A phenylalanine on one of the target's β-strands offers a binder its aromatic ring, with another phenylalanine and a methionine on the neighbouring strand. The target is a MoaD/ThiS family protein from Verrucomicrobiales, possibly a single domain of it, and the binder is a nanobody (VHH). Every structure here is a model, and every statement about binding rests on a computed assessment of the interface, with nothing measured.

Target sequence: MPTIAFSKNIRTHVDVDRTAVAGKTVREALDSVLETQPKLGSYLLDDAGGVRKHVAIFINGESIRDREKLSDAVAESDEIFVMQALSGG

Starting nanobody: QVQLVESGGGLVQAGGSLRLSCAASGATGILANITWFRQAPGKEREFVAAVNLRTGSTTYLPSVKGRFTISRDNAKNTVYLQMSSLKPEDTAVYYCGGLGASSSEYDELKLYWGQGTQVTVSS

Co-folded model of the target and the binder:
Amino acid sequence: MPTIAFSKNIRTHVDVDRTAVAGKTVREALDSVLETQPKLGSYLLDDAGGVRKHVAIFINGESIRDREKLSDAVAESDEIFVMQALSGG
Amino acid sequence: QVQLVESGGGLVQAGGSLRLSCAASGATGILANITWFRQAPGKEREFVAAVNLRTGSTTYLPSVKGRFTISRDNAKNTVYLQMSSLKPEDTAVYYCGGLGASSSEYDELKLYWGQGTQVTVSS
């Protein structure tokens, strides 16, 4: 299963640690986490279901290409990293 | 620790060009990518472009794709953002962020931030 991890700023507000997730796309992986941590959605997603402009998502250090539908493919050994681009720390 | 310093900002007329630089120093080997963000007054900081430092792969915000080009000079530990066909809506402070391992927590990732460089595009 791929893994997902969140930056410290996100984990300050939502108790979510690095975890294995189900899915073959970024969308499916996020939905898997949101089933147990629904409050995370308002931090990460806009009203259209895309990733908010100040949020960055990486697969093995590579920025995703589809920020609107989150359709980027995720392999079984992939590591997804999600962060907010906040100023000053 | 990693330090990032942006430069190259300034005032330019619409349709003009600028090249921003993001110079990295310190333990730069921990960096996986360099990402440019921008923040206009009263708005959230938004993703602009990124380059994977291992593979050279690039990603762009759709509204800048074709106008902006991110590139790197590994010998200088510097990433560039070449901006062309600039529009007034590109006016913002531009920040580079380095994604890398935390120096104190090996499996933790963080963004290392620069202080920003102002880009102003007049109509």

Residues are numbered sequentially along each chain, without an antibody numbering scheme. The ring in question is target Phe58, and its neighbours are Phe81 and Met83. At the start, the nanobody's CDR1 and CDR3 cover this patch, CDR2 meets the target loop from Gly61 to Arg65, and the framework lies against target Arg52 to His54 and the C-terminal tail. Each design edits the parent, meaning the best nanobody so far.

A50T, in CDR2, leaves predicted affinity about where it was. Binder Ala50 only grazes target Ser63, whereas threonine rests against both Ser63 and Phe58, and binder Trp113 picks up target Met83. The extra contact brings no clear benefit, so the starting nanobody remains the parent.

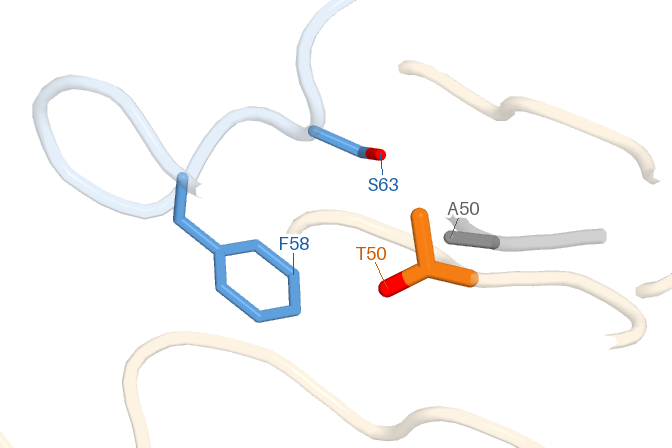
A50T beside target Phe58 and Ser63, with the old side chain in gray, the new one in orange and target residues in blue. Each close-up shows one of several predicted models, with close polar atoms joined by dashes; the discussion ignores those that don't recur across predictions.

Y106K, in CDR3, is predicted to be harmless but no help, and is not kept. Neither tyrosine nor lysine holds a lasting contact with the target, which probably explains why such different side chains are interchangeable. Elsewhere, binder Thr59 comes to lie against target Arg65.

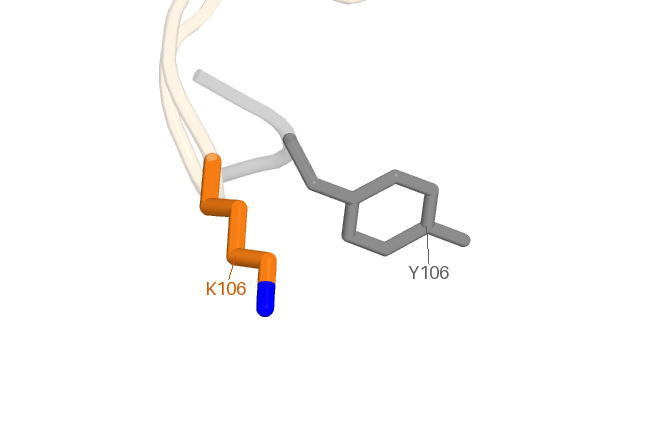
Y106K, with no target residue near enough to be drawn.

With S57L, in CDR2, the modelled interface neither improves nor deteriorates. Binder Ser57 hydrogen-bonds to target Glu62 and Arg65, while leucine simply leans on Glu62. Those bonds appear dispensable, perhaps because water can satisfy the same polar groups. The parent is unchanged.

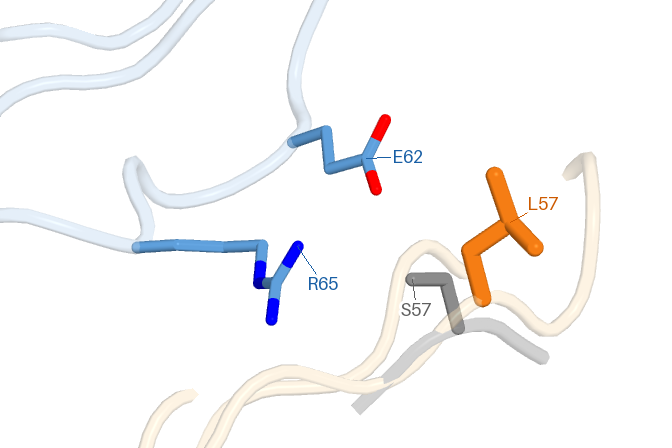
S57L with target Glu62 and Arg65.

A50S raises predicted affinity and becomes the parent. The serine only brushes target Phe58 and Ser63, but new packing appears around it: binder Phe37 against target Ala56, Phe47 against Ser63, and Thr59 against Arg65. Since threonine makes more direct contact here without a gain, the benefit may come from how a small side chain lets its neighbours settle.

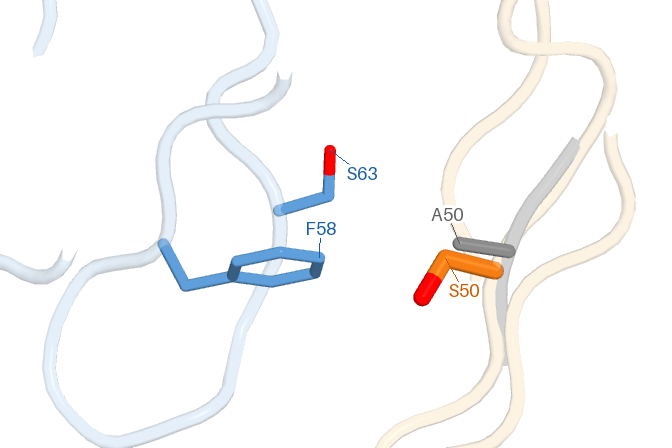
A50S with target Phe58 and Ser63.

The design with K110E, in CDR3, is predicted to bind more weakly, so the lysine stays. Neither residue keeps a steady hold on the target, and the contacts do not explain the loss. An effect on the loop's shape or overall charge is possible.

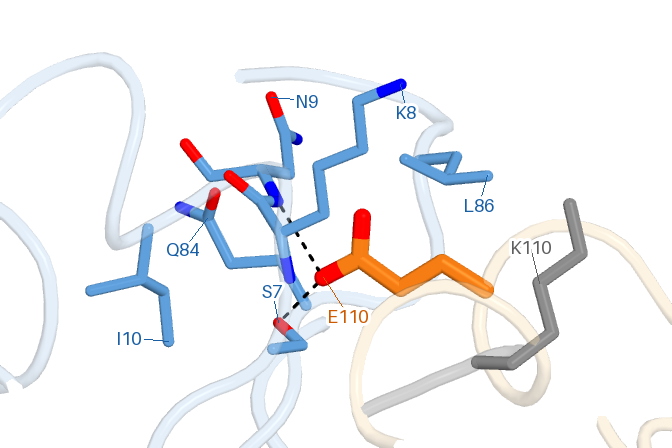
K110E near target Ser7, Lys8, Asn9, Gln84 and Leu86, with the old binder laid onto the new pose.

N52M and T59K, made together in CDR2, cause predicted affinity to fall sharply, and both are discarded. In the parent, binder Asn52 skims target Asn60, Gly61 and Glu62, while binder Thr59 hydrogen-bonds to the backbone of target Ser63 and packs against Ser63 and Arg65. The variant cannot be placed reliably on the target. Lysine would give up the threonine hydroxyl and put a positive charge near Arg65, but this design cannot separate the two edits.

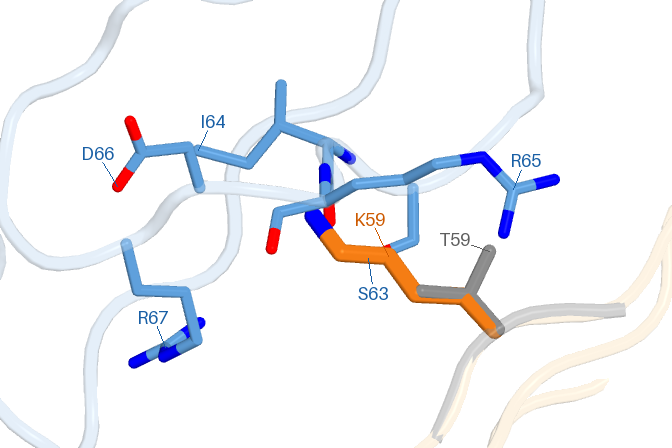
T59K near target Ser63, Ile64, Arg65 and Arg67, with the variant laid onto the earlier design's pose.

Y106K, now on the parent carrying Ser50, makes no appreciable difference to predicted binding and is left out. The position again has no stable partner. Binder Trp113 trades its packing on target Met83 for a hydrogen bond to the backbone of Leu86, apparently at no net cost.

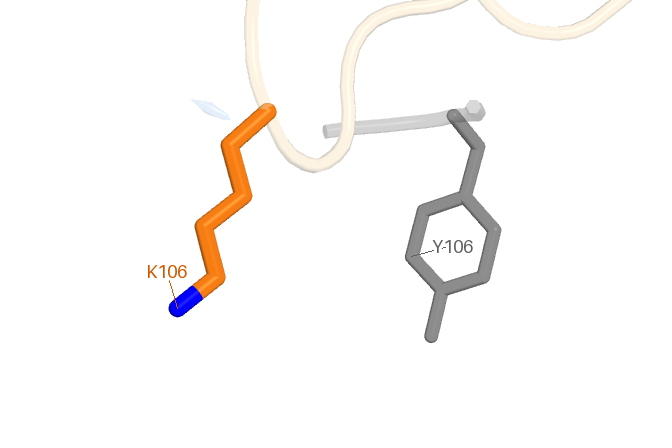
Y106K with the old binder laid onto the new pose and no target residue close enough to show.

T59L on its own is predicted to be very harmful, and the threonine is retained. No dependable pose emerges for this design. Leucine is bulkier and has no hydroxyl to offer the backbone of target Ser63, so it may both crowd the loop and leave a polar group unpaired. The same reasoning fits the earlier lysine, which could have been enough to spoil that pair of edits.

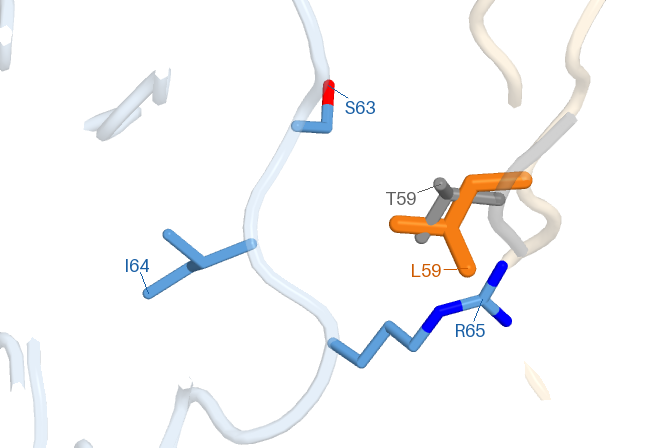
T59L with target Ser63, Ile64 and Arg65.

Under S57A, predicted affinity holds steady, and the parent stands. Alanine gives up the serine's hydrogen bonds to target Glu62 and Arg65 and packs against Glu62. Binder Asn52 also settles on Glu62, and binder Arg45 on target Ser87. As with leucine, the hydroxyl does not seem to be missed.

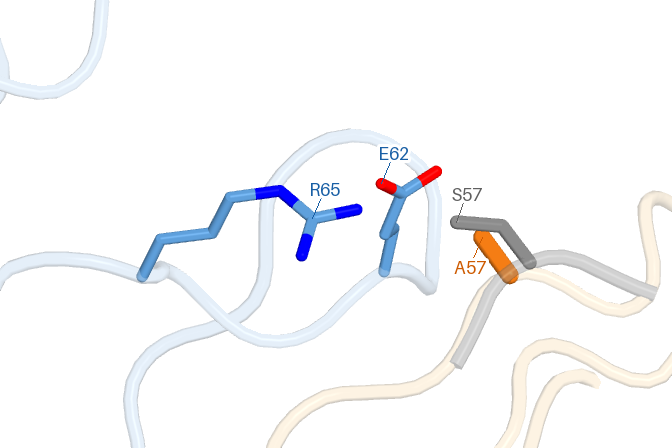
S57A with target Glu62 and Arg65.

N52R in CDR2 and L111E in CDR3 together improve the modelled interface, and both pass into the new parent. Where asparagine made only glancing contact, binder Arg52 lies along target Asn60, Gly61 and Glu62 and hydrogen-bonds to the Asn60 backbone. Its positive charge should also suit Glu62. Binder Glu111 keeps the leucine's packing on target Met83 and extends to Ser7 and Asn9, hydrogen-bonding to Ser7 and the Asn9 backbone. This is the start of a helix, where free backbone NH groups often welcome a carboxylate.

Nearby, binder Leu99 gains target Met83 and binder Leu109 gains Phe6 and Ser7, while binder Phe37 loses Ala56. Both edits look chemically sensible, but neither is tested alone, so the credit belongs to the pair.

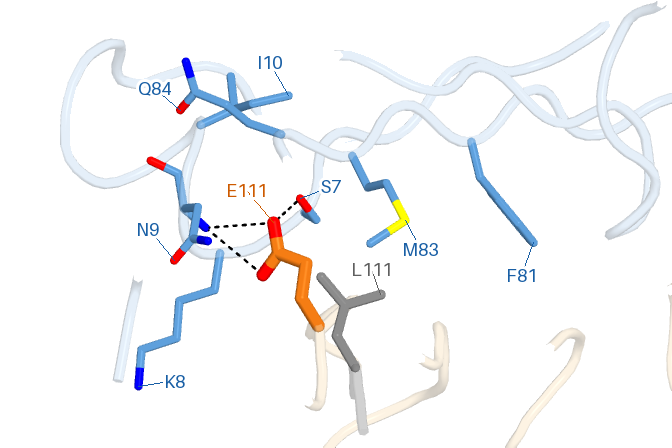
L111E with target Ser7, Lys8, Asn9, Phe81 and Met83.

Predicted affinity falls with E108L, in CDR3, and the edit is dropped. Binder Glu108 forms a salt bridge with target Arg11, whereas leucine finds no lasting partner. Binder Tyr106 now reaches target Asp17 and Arg18, but binder Glu111 stops packing against Ser7. The lost charge pair is the likeliest cause.

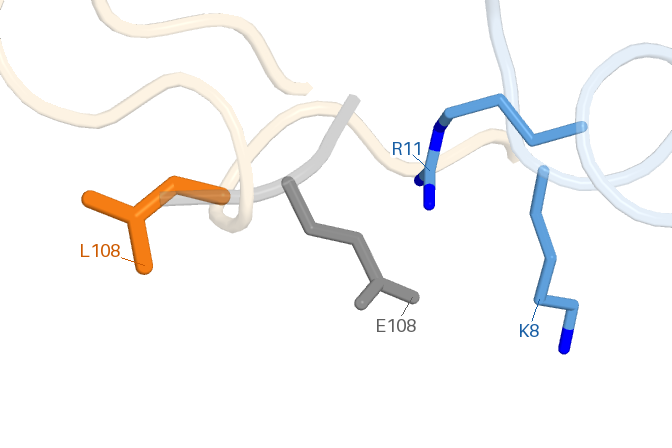
E108L with target Lys8 and Arg11.

L109E, at the next position, is predicted to bind about as tightly as the parent, which is kept. Binder Leu109 packs against target Ala5, Phe6, Ser7 and Phe81, and its backbone hydrogen-bonds to Lys8 and Arg11. Glutamate only packs against Lys8. Binder Glu111 also loses its hydrogen bonds to Ser7 and Asn9, although binder Ser57 regains one to Arg65. The contacts do not explain why so much loss costs so little, though attraction to the nearby basic residues might compensate.

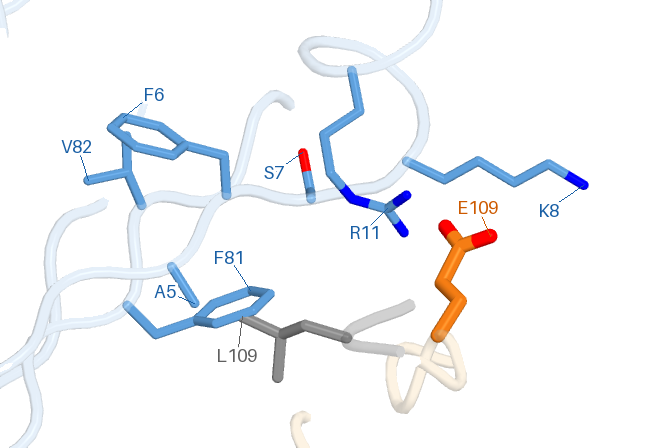
L109E with target Ala5, Phe6, Ser7, Lys8, Arg11 and Phe81.

With N33M, in CDR1, the modelled interface deteriorates severely, so the asparagine stays. Binder Asn33 both rests on target Phe58 and hydrogen-bonds to the backbone of Gly61, and the methionine variant has no trustworthy pose. Methionine can suit an aromatic neighbour, but it is longer and lacks the amide, which suggests that this spot needs a compact polar group.

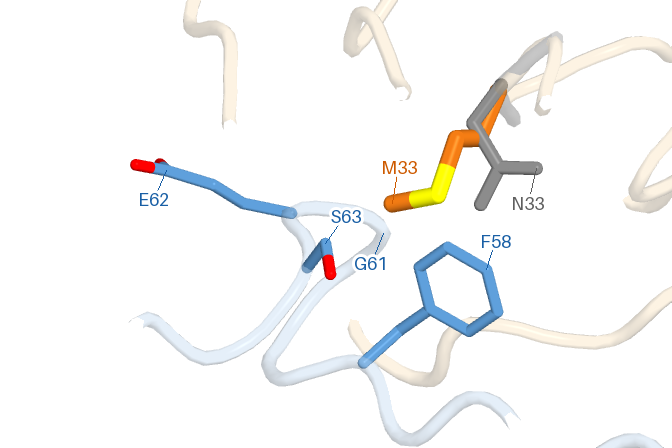
N33M near target Phe58, Gly61, Glu62 and Ser63, with the variant laid onto the earlier design's pose.

L99W, in CDR3, is predicted to bind far more weakly and is set aside. Binder Leu99 touches target Phe58, Phe81 and Met83 at once. Tryptophan keeps Phe81 and reaches Gly61 but loses Phe58 and Met83. Binder Leu109 also comes away from target Phe6 and Ser7, and Glu111 stops packing on Asn9, while Ser57 regains its bond to Arg65. The large, rigid ring probably fits the patch poorly and displaces the rest of the loop.

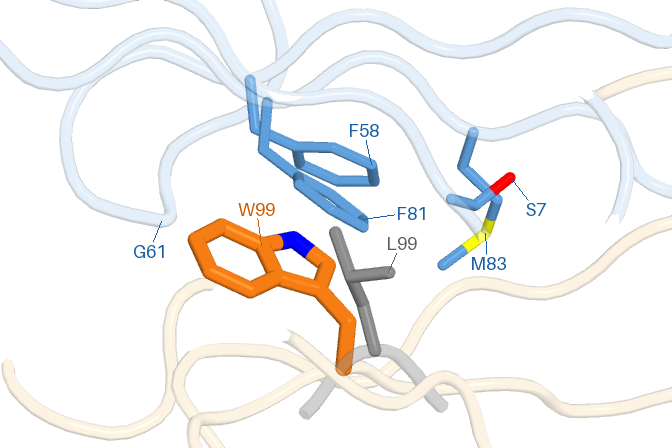
L99W with target Phe58, Gly61, Phe81 and Met83.

S57A, repeated on the parent carrying Arg52 and Glu111, is predicted to be helpful and is carried forward. Here binder Ser57 hydrogen-bonds to target Glu62 and packs against it, and alanine keeps only the packing. No new contact accounts for the gain. With binder Arg52 now beside Glu62, the hydroxyl may have become a hindrance. An edit that is neutral on one parent can thus matter on another.

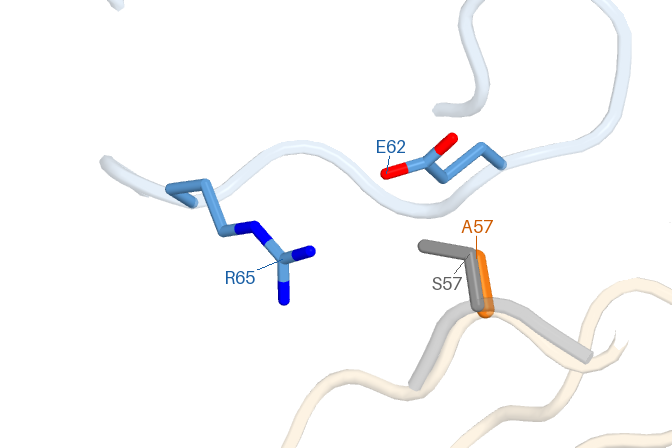
S57A with target Glu62 and Arg65.

L99I brings a steep fall in predicted affinity and is not adopted. Isoleucine keeps target Met83 but loses both Phe58 and Phe81, and binder Arg45 no longer packs against target Leu86. Isoleucine is the same size as leucine but branches closer to the backbone, so shape appears to matter more than hydrophobicity alone. Like tryptophan, it fails to span the whole patch.

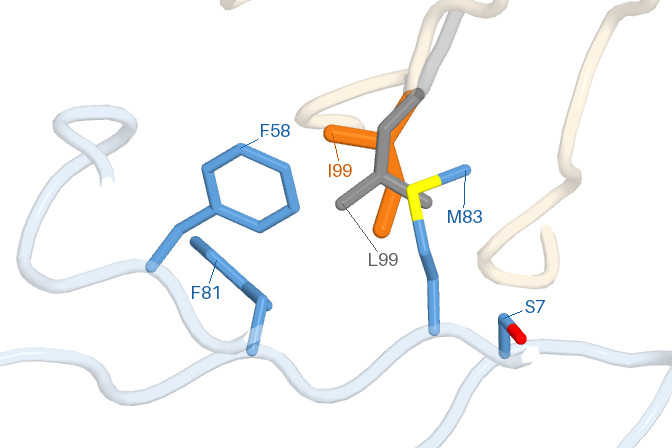
L99I with target Phe58, Phe81 and Met83.

S50R and A57D, combined in CDR2, are predicted to be severely harmful, and the parent is retained. Binder Ser50 lightly touches target Phe58 and Ser63, and binder Ala57 rests on Glu62, but the variant yields no reliable pose in which to compare contacts. Arginine may be too large for the space by Phe58, and aspartate may repel Glu62. Either or both could be responsible.

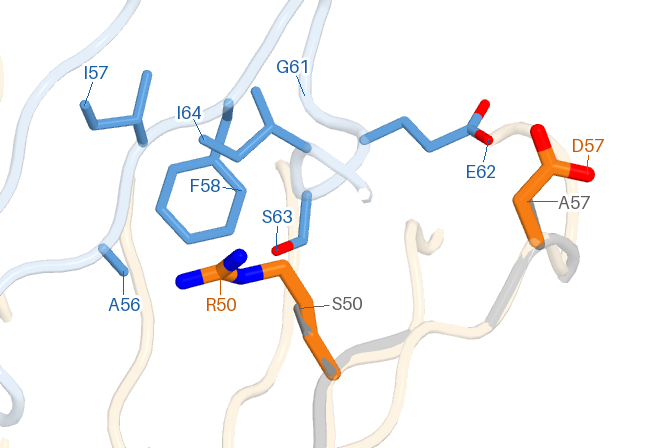
S50R and A57D near target Phe58, Gly61, Glu62 and Ser63, with the variant laid onto the earlier design's pose.

The best design overall carries A50S, N52R, S57A and L111E. It is predicted to bind far more tightly than the starting nanobody, and its interface is modelled with confidence.

Final nanobody: QVQLVESGGGLVQAGGSLRLSCAASGATGILANITWFRQAPGKEREFVASVRLRTGATTYLPSVKGRFTISRDNAKNTVYLQMSSLKPEDTAVYYCGGLGASSSEYDELKEYWGQGTQVTVSS

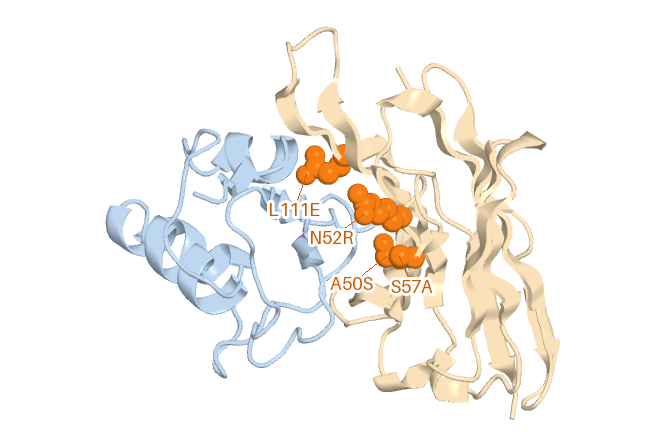
The final complex, with the target in pale blue, the binder in pale orange and the side chains that differ from the start as orange spheres.

The predictions favor a binder that fits the hydrophobic patch of target Phe58, Phe81 and Met83 closely and pairs with the polar groups around it. Leucine at binder position 99 spans that patch, where tryptophan and isoleucine do not. Asn33 and Thr59 provide short polar side chains for the backbone of target Gly61 and Ser63, and the longer, hydrophobic replacements tried there are best avoided. Serine is preferred at position 50, and alanine at 57 in the final background.

On the charged margins, the predictions favor an acid at binder position 108 for target Arg11, and the combination of binder Arg52 along target Asn60 to Glu62 with binder Glu111 at target Ser7 and Asn9. Lysine is preferred to glutamate at 110 for reasons the contacts leave open, while 106 tolerates lysine and 109 glutamate. The framework completes the modelled interface, though no edit tests it: binder Glu44 pairs with target Arg52, Arg45 and Phe47 make backbone hydrogen bonds to His54 and Lys53, and Phe37 and Trp113 pack against Ala85. The main things to avoid are a change of shape at 99, loss of the polar groups at 33, 59 and 108, and arginine at 50 combined with aspartate at 57.